# Shaping a nanobody against a gas vesicle protein

The target was a bacterial gas vesicle protein, or possibly one domain of it. Its binding site centred on a β-strand and an adjoining acidic loop, with a helix alongside.

Target sequence: MALKFAEAIKKARTELETIIGLELGSTISAHPDGDGWRVTLEAVEKKSIPDSMDILGIFEVNLDGNGDISEFNRVRMRKRIDMDENA

Starting nanobody: QVQLQESGGGLVQPGGSLRLSCAASGFTLSSFSMSWVRQAPGEGREWVSYISRDGSTTYYADSVKGRFTIARDNVKNTLYLLMDSLKSDDTAVYYCARVLRISTDGPFRPYVTVWGQGTQVTVSS

Folding the sequences together gives this model.
Amino acid sequence: MALKFAEAIKKARTELETIIGLELGSTISAHPDGDGWRVTLEAVEKKSIPDSMDILGIFEVNLDGNGDISEFNRVRMRKRIDMDENA
Amino acid sequence: QVQLQESGGGLVQPGGSLRLSCAASGFTLSSFSMSWVRQAPGEGREWVSYISRDGSTTYYADSVKGRFTIARDNVKNTLYLLMDSLKSDDTAVYYCARVLRISTDGPFRPYVTVWGQGTQVTVSS
């Protein structure tokens, strides 16, 4: 049985954090992709003072049917404040 | 169970050729980027070659360019390293590796997620 939605998100977050060693932010999306999943996540690329100026990387993560990461890419970057309520 | 098993090593004279095989089990080889890494006696591990998951990108260490070819057979779920014009400096244990390419800035640097068991290649006159 292939992974369910919540399991895919958990696997992607756990695996990506271990690989890149960055603090993760929000999960943006998760979609089935073949026998696996495509999960989009935020990670803190650079911590700043104040935290609102943190630089976040937006990562697209591909999982295979086992839930192993087969590829990931940083597809864009943004400041944390740019998603703040003042946007 | 995810595993990689190399074969095809052996003793060969300088100028000779070998084909290494790496049988993958427990996962679909074509879903992952793959690499060959070697370790000579008393030395650290040296990156040899890489192939991207879709096969569109290949990379070779300068020391093997023009002599080695990385290839895979998706039907057999097997990765290959075709080695021609072998030199004594190529003597090493060769490892197959399942990798992620860290596609951030800077030089190519694969992250190994699964190691194979290794196969010995000895080039001796």

All structures and outcomes here are model predictions, plausible but untested by experiment. Residues are numbered sequentially along each chain, not by an antibody scheme.

In the nanobody's first binding loop, CDR1, the Gly26 backbone hydrogen-bonded to target Asn66, and Phe32 rested against target Asp64, Asp68 and Ser70. Arg53 in CDR2 and Arg98 in CDR3 formed salt bridges with target Glu71 and Asp68, respectively. Leu100, Ser103 and Tyr111 supplied further CDR3 contacts. Each step began from the best design so far, called the baseline.

## Step 1

Thr28→Ser in CDR1, with Pro107→Glu and Thr113→Ser in CDR3, left the modelled interaction about the same. None of the original residues had steady target contacts, and the variant could not be placed reliably. The starting design remained the baseline.

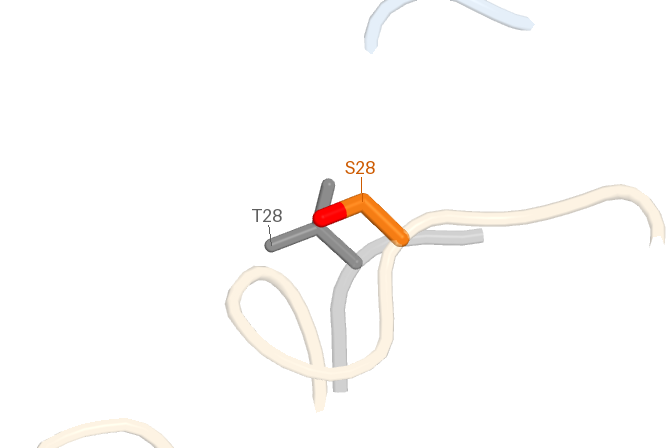
Thr28→Ser, with the old side chain gray and the new one orange; target residues, blue in these close-ups, are too distant to appear. Only one of the repeated predictions is pictured each time, with dashes for its possible hydrogen bonds; a bond that most other predictions lack is treated as absent in the text.

## Step 2

With Ser103→Thr, Val112→Pro and Thr113→Ser, all in CDR3, the modelled interaction got weaker. Only Ser103 had made a steady contact, a hydrogen bond to target Asn73. The variant's placement was uncertain, leaving the cause unclear, and the mutations were dropped.

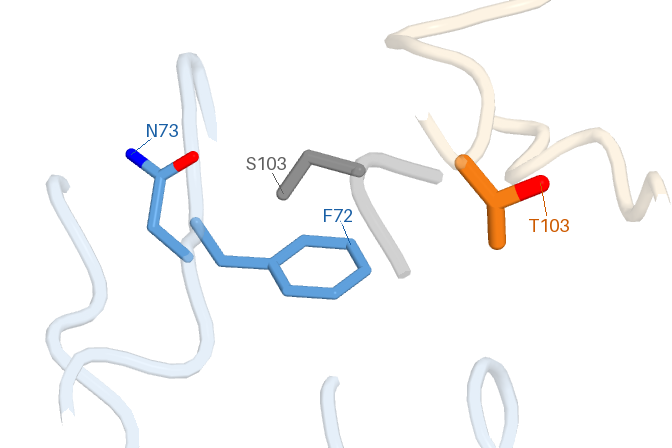
Ser103→Thr beside target Phe72 and Asn73.

## Step 3

Pairing Phe32→Tyr with Thr104→Ile weakened the modelled interaction. The first added a hydroxyl near the target's acidic loop, while the second removed one from a CDR3 residue that grazed target Arg74. With no dependable pose, neither could be blamed, and the baseline stood.

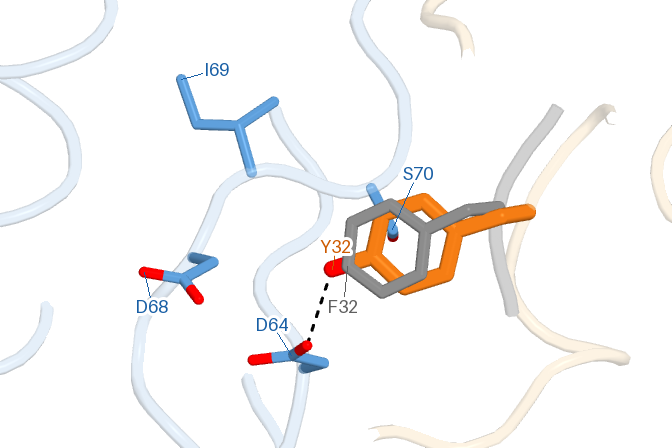
Phe32→Tyr near target Asp64, Asp68, Ile69 and Ser70.

## Step 4

Leu100→Ile, Ser103→Thr and Pro107→Glu made the modelled interaction stronger, and all were carried forward. Ile100 gave up target Ile19 and lay along target residues Ile69 to Phe72. Thr103 leaned against target Asn73 and formed backbone-to-backbone hydrogen bonds with target Phe72 and Arg74, while binder Arg101 gained similar bonds with target Ser70 and Phe72. Glu107 had no steady partner.

CDR3 thus paired with the target like an added β-strand. Isoleucine and threonine branch at the β-carbon and favor extended backbones, which may have helped, although no mutation was isolated here.

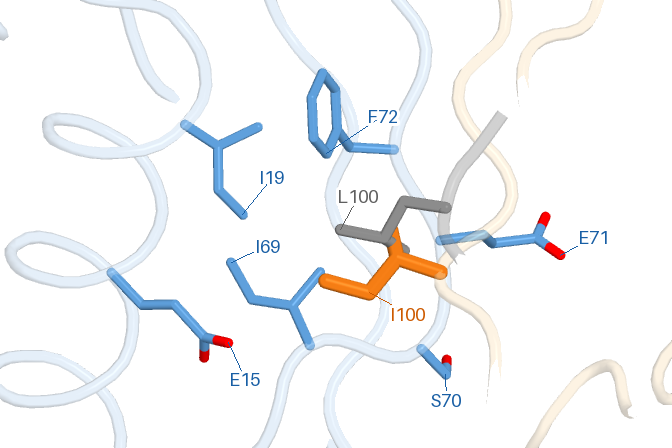
Leu100→Ile among target Glu15, Ile19 and Ile69 to Phe72.

## Step 5

Ile100→His alone made the modelled interaction much weaker and was rejected. The isoleucine had touched a stretch containing hydrophobic target Ile69 and Phe72. A flat, polar imidazole probably suited that surface poorly, though no reliable pose emerged to show it.

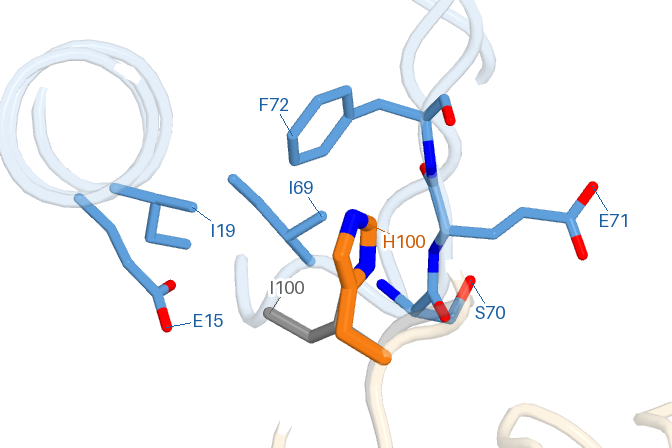
Ile100→His laid onto the earlier pose, near target Ile19, Ile69 and Phe72.

## Step 6

After Arg53→Asn, Ile100→Tyr and Arg101→Tyr, the modelled interaction weakened sharply, so the baseline stayed. Position 53 lost the charge that had paired with target Glu71, and bulky rings entered the CDR3 segment lying along the target strand. Either change could have hurt, but the new contacts were unresolved.

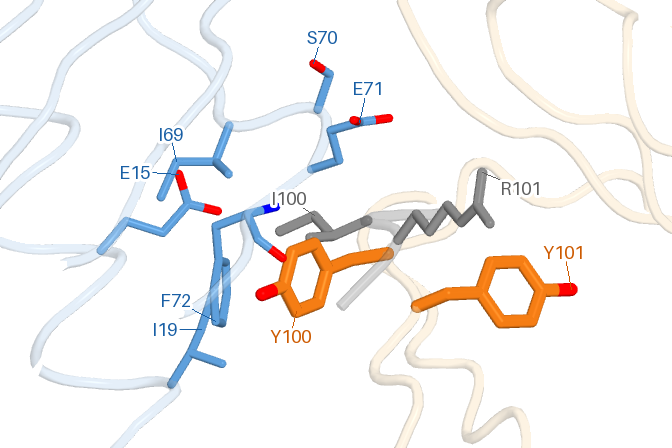
Ile100→Tyr and Arg101→Tyr overlaid on the earlier pose, beside target Ile19 and Ile69 to Phe72.

## Step 7

Phe27→Arg, Arg53→Thr and Arg98→His gave a far weaker modelled interaction and were discarded. Phe27 in CDR1 had only brushed target Asp64 and Asn66, whereas the replaced arginines had paired with target Glu71 and Asp68. Losing those salt bridges was a plausible cause, although the variant had no trustworthy pose.

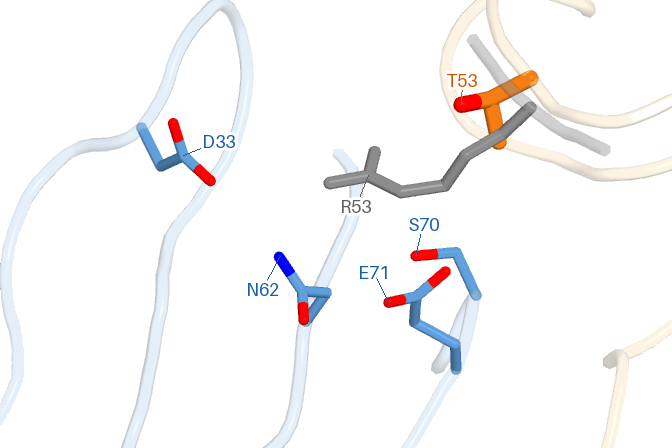
Arg53→Thr superimposed on the earlier pose, with target Asp33, Asn62, Ser70 and Glu71.

## Step 8

This step combined Phe32→Tyr, Arg53→Lys, Ile100→Leu and Thr104→Ile, and the modelled interaction got weaker. Tyr32 gained a hydrogen bond to target Asp64, Lys53 preserved the bridge to target Glu71, Leu100 reached target Ile19, and Ile104 still only skimmed target Arg74.

Elsewhere, binder Arg98 lost its bridge to target Asp68, and binder Tyr111 left target Ile19. These indirect losses may have outweighed the local gains. Nothing was kept.

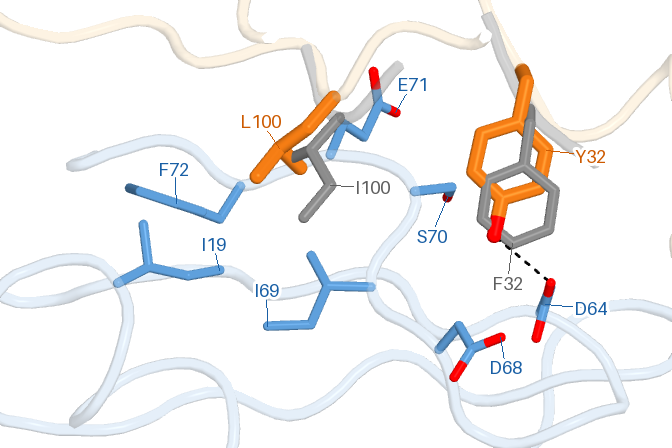
Ile100→Leu and Phe32→Tyr with target Ile19, Asp64 and Asp68 to Phe72.

## Step 9

Together, Phe32→Tyr, Thr103→Ser, Thr104→Ile and Tyr111→Gln weakened the modelled interaction and were set aside. Tyr32 hydrogen-bonded to target Asp64, Ser103 retained the backbone pairing, Ile104 settled against target Arg74, and binder Arg101 gained a bridge to target Glu71. However, Gln111 scarcely reached target Ile19, and binder Arg98 again parted from target Asp68, either of which may have been costly.

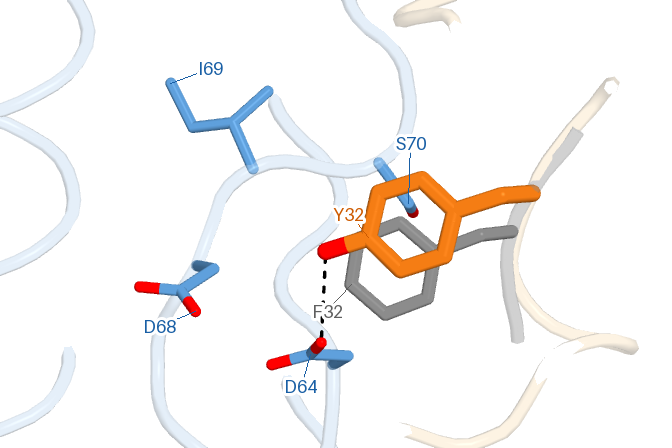
Phe32→Tyr alongside target Asp64, Asp68, Ile69 and Ser70.

## Step 10

On its own, Thr104→Ile strengthened the modelled interaction and joined the baseline. Where threonine had grazed target Arg74, isoleucine packed against it, probably using the hydrocarbon stem beneath arginine's charged tip. The same mutation had appeared in three losing combinations, showing how poorly a group's outcome can describe each member.

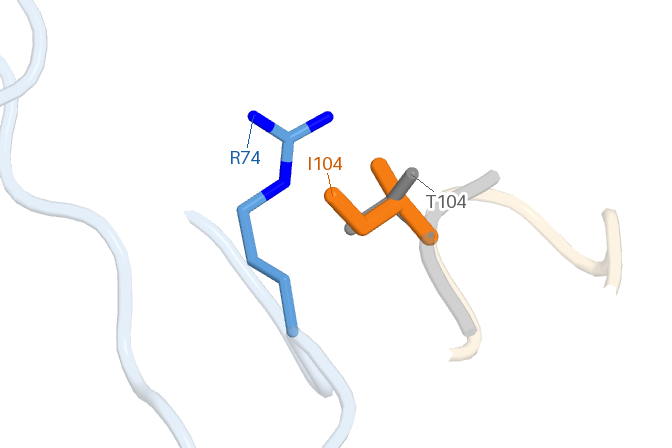
Thr104→Ile next to target Arg74.

## Step 11

With Phe32→Arg and Val112→Pro, the modelled interaction grew stronger, and both were retained. Arg32 stayed against target Asp64 and Ser70, adding a salt bridge to that aspartate and a hydrogen bond to the backbone of target Ile69. Binder Arg53 lost a hydrogen bond to target Ser70.

A positive charge plausibly suited the acidic loop. Pro112, like the valine, made no steady contact, but could have contributed by stiffening CDR3.

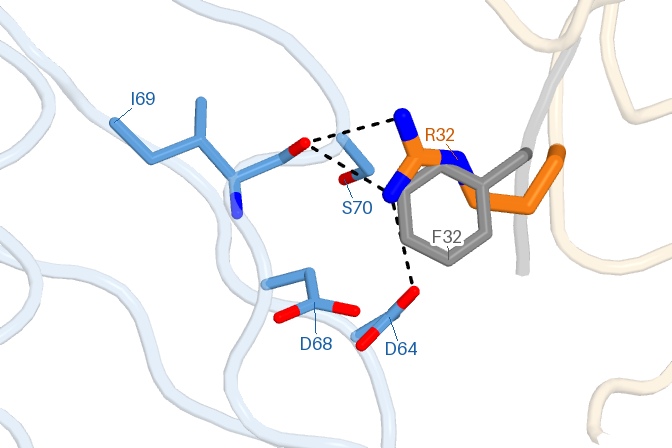
Phe32→Arg among target Asp64, Asp68, Ile69 and Ser70.

## Step 12

The reversion Ile100→Leu left the modelled interaction weaker, so isoleucine stayed. Leucine added contacts with target Ile19 and Ser70, and binder Arg101 gained a bridge to target Glu71, but binder Tyr111 lost its hold on target Ile19. Because the two side chains are isomers, shape seemed to matter more here than touching additional residues.

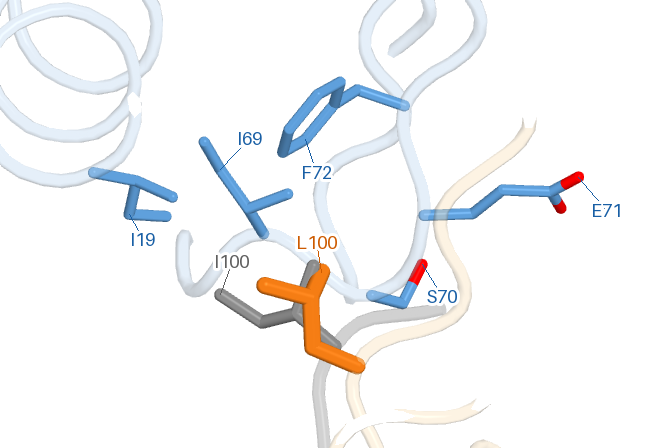
Ile100→Leu beside target Ile19 and Ile69 to Phe72.

## Step 13

Gly26→Asn and Arg32→Trp produced essentially no change in the modelled interaction and were not adopted. The bond from position 26 to target Asn66 survived, as it used the binder's backbone. Trp32 replaced the salt bridge to target Asp64 with a hydrogen bond and also packed against target Asp68 and Ile69. Broader packing may have offset the lost charge.

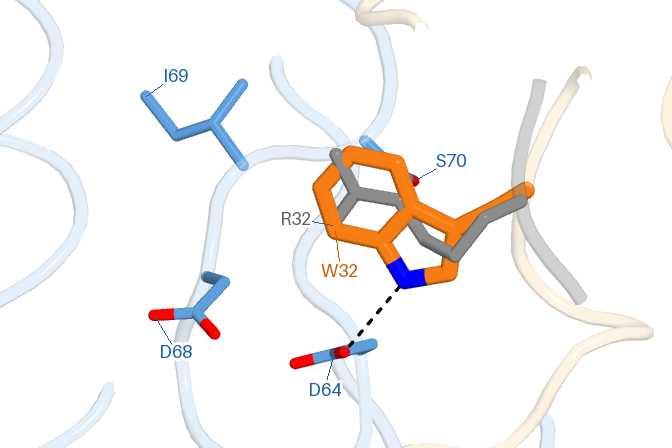
Arg32→Trp near target Asp64, Asp68, Ile69 and Ser70.

## Step 14

When Gly26→Pro, Arg32→Asn, Arg53→Tyr and Arg101→Lys were introduced, the modelled interaction became much weaker, and the baseline held. The charges facing target Asp64 and Glu71 from positions 32 and 53 were gone, and proline constrained a backbone that had bonded to target Asn66. Without a credible pose, these remained possible explanations only.

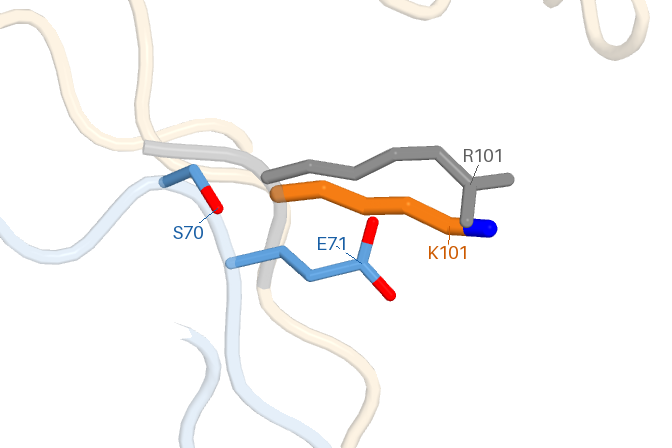
Arg101→Lys with target Ser70 and Glu71.

## Step 15

The single mutation Arg32→Ser weakened the modelled interaction and was dropped. Serine kept none of arginine's steady contacts, presumably being too short to reach target Asp64. Binder Gly26 also lost its bond to target Asn66, and new contacts between binder Arg53 and target Ser70 evidently did not compensate.

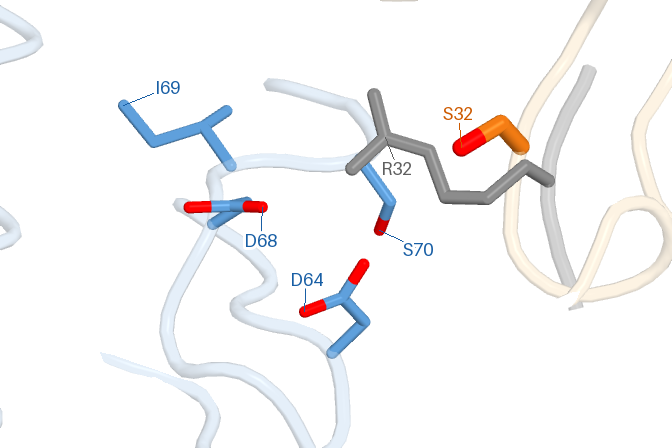
Arg32→Ser beside target Asp64, Asp68, Ile69 and Ser70.

## Step 16

Arg32→Asp with Thr103→Ile greatly weakened the modelled interaction, and neither was kept. Aspartate was likely repelled by target Asp64 and Asp68, while isoleucine put a larger, nonpolar group beside target Asn73. The variant could not be positioned with confidence, and the two effects were not separated.

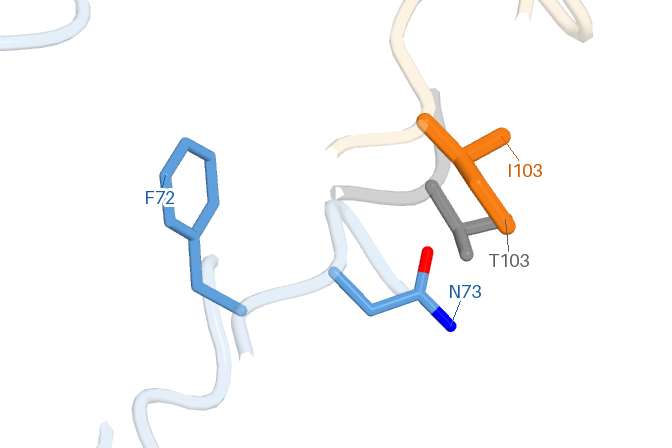
Thr103→Ile near target Phe72 and Asn73.

## Step 17

Following Ile102→Leu in CDR3, the modelled interaction got far weaker, so the baseline was unchanged. Ile102 had rested on target Phe72, between the two binder residues that paired with the target backbone. Moving the side-chain branch may have disturbed both packing and strand geometry, though the new arrangement was uncertain.

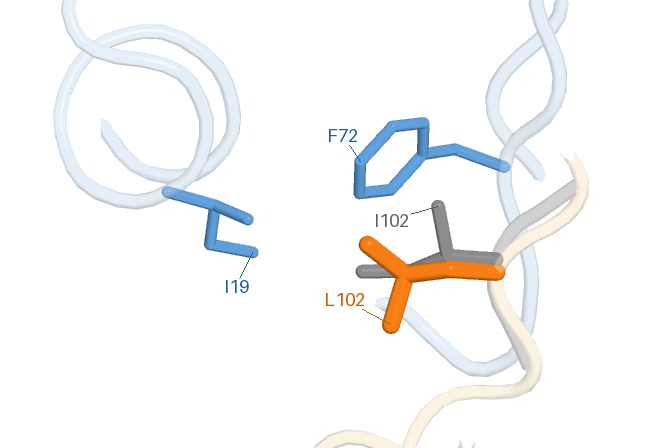
Ile102→Leu with target Ile19 and Phe72.

## Step 18

Ser31→Val, Arg32→Tyr and Ser33→Leu in CDR1, plus Tyr111→Leu, strengthened the modelled interaction and formed the new baseline. Tyr32 hydrogen-bonded to target Asp64 in place of the salt bridge and lay against target Asp64, Ile69 and Ser70. Val31 gained glancing contact with target Asp64 and Ser70, Leu33 had no steady partner, and Leu111 only brushed target Ile19.

The contacts did not clearly explain the gain. Tyr32 had also featured in losing variants, so its value may have depended on its neighbours.

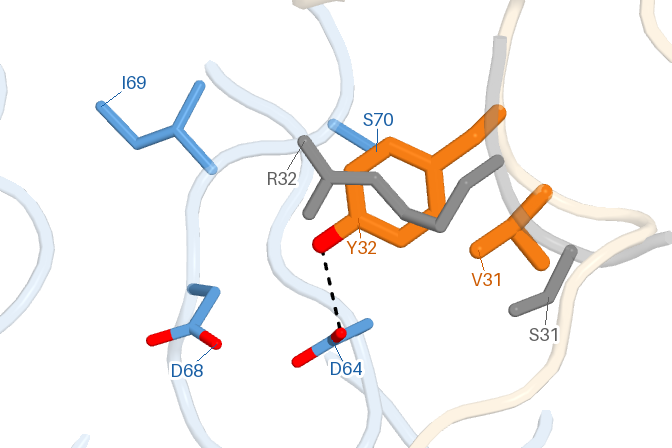
Arg32→Tyr and Ser31→Val alongside target Asp64, Asp68, Ile69 and Ser70.

## Step 19

Tyr32→Leu and Leu111→Met made the modelled interaction much weaker and were rejected. Leucine could not reproduce tyrosine's hydrogen bond to target Asp64, whereas position 111 had hardly touched target Ile19. Position 32 was therefore the likelier cause, but no reliable pose confirmed this.

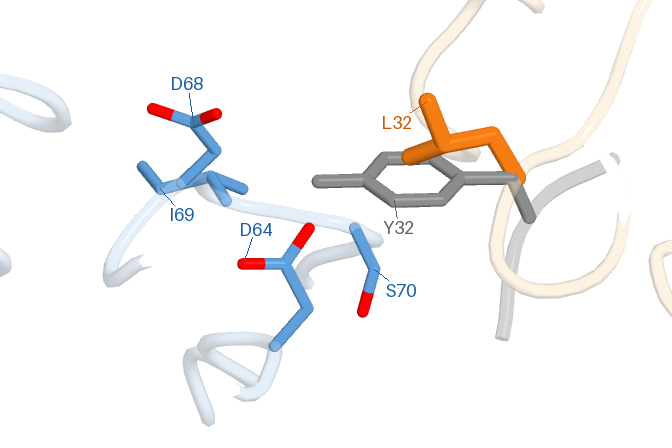
Tyr32→Leu among target Asp64, Asp68, Ile69 and Ser70.

## What this target wants from a binder

The best design came from step 18 and carried forward the gains of steps 4, 10 and 11, with tyrosine replacing arginine at position 32. Its modelled interaction was far stronger than the starting design's, and its interface was predicted with confidence.

Final nanobody: QVQLQESGGGLVQPGGSLRLSCAASGFTLSVYLMSWVRQAPGEGREWVSYISRDGSTTYYADSVKGRFTIARDNVKNTLYLLMDSLKSDDTAVYYCARVIRITIDGEFRPLPTVWGQGTQVTVSS

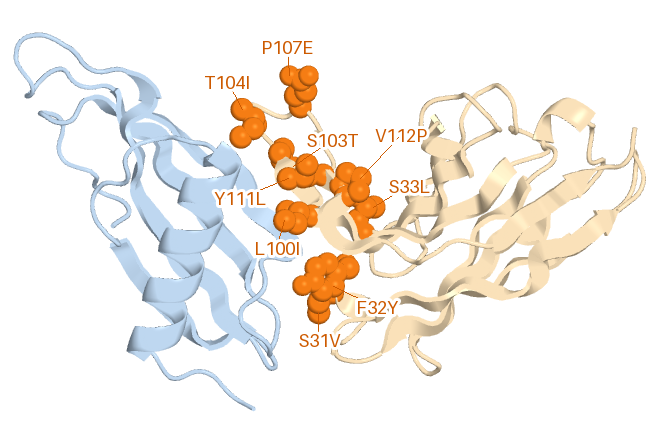
The final complex, with the target pale blue, the binder pale orange and side chains that differ from the start as orange spheres.

The predictions favored a CDR3 running along the target strand, with the backbones of Arg101 and Thr103 bonded to target Ser70, Phe72 and Arg74. Hydrophobic, β-branched side chains suited this segment: Ile100 against target Ile69 and Phe72, Ile102 against target Phe72, and Ile104 against target Arg74. Single mutations supported each choice.

They also favored complementary charges. In the final model, binder Arg53 and Arg101 paired with target Glu71, binder Arg98 with target Asp64 and Asp68, and binder Asp105 with target Arg74. Binder position 32 did best with a large hydrogen-bond donor reaching target Asp64, whether arginine, tryptophan or, in suitable company, tyrosine.

The predictions argued against leucine at binder positions 100 and 102, histidine at 100 and serine at 32. Less directly, combined mutations warned against aspartate, asparagine or leucine at 32, and against removing the positive charge at 53 or 98.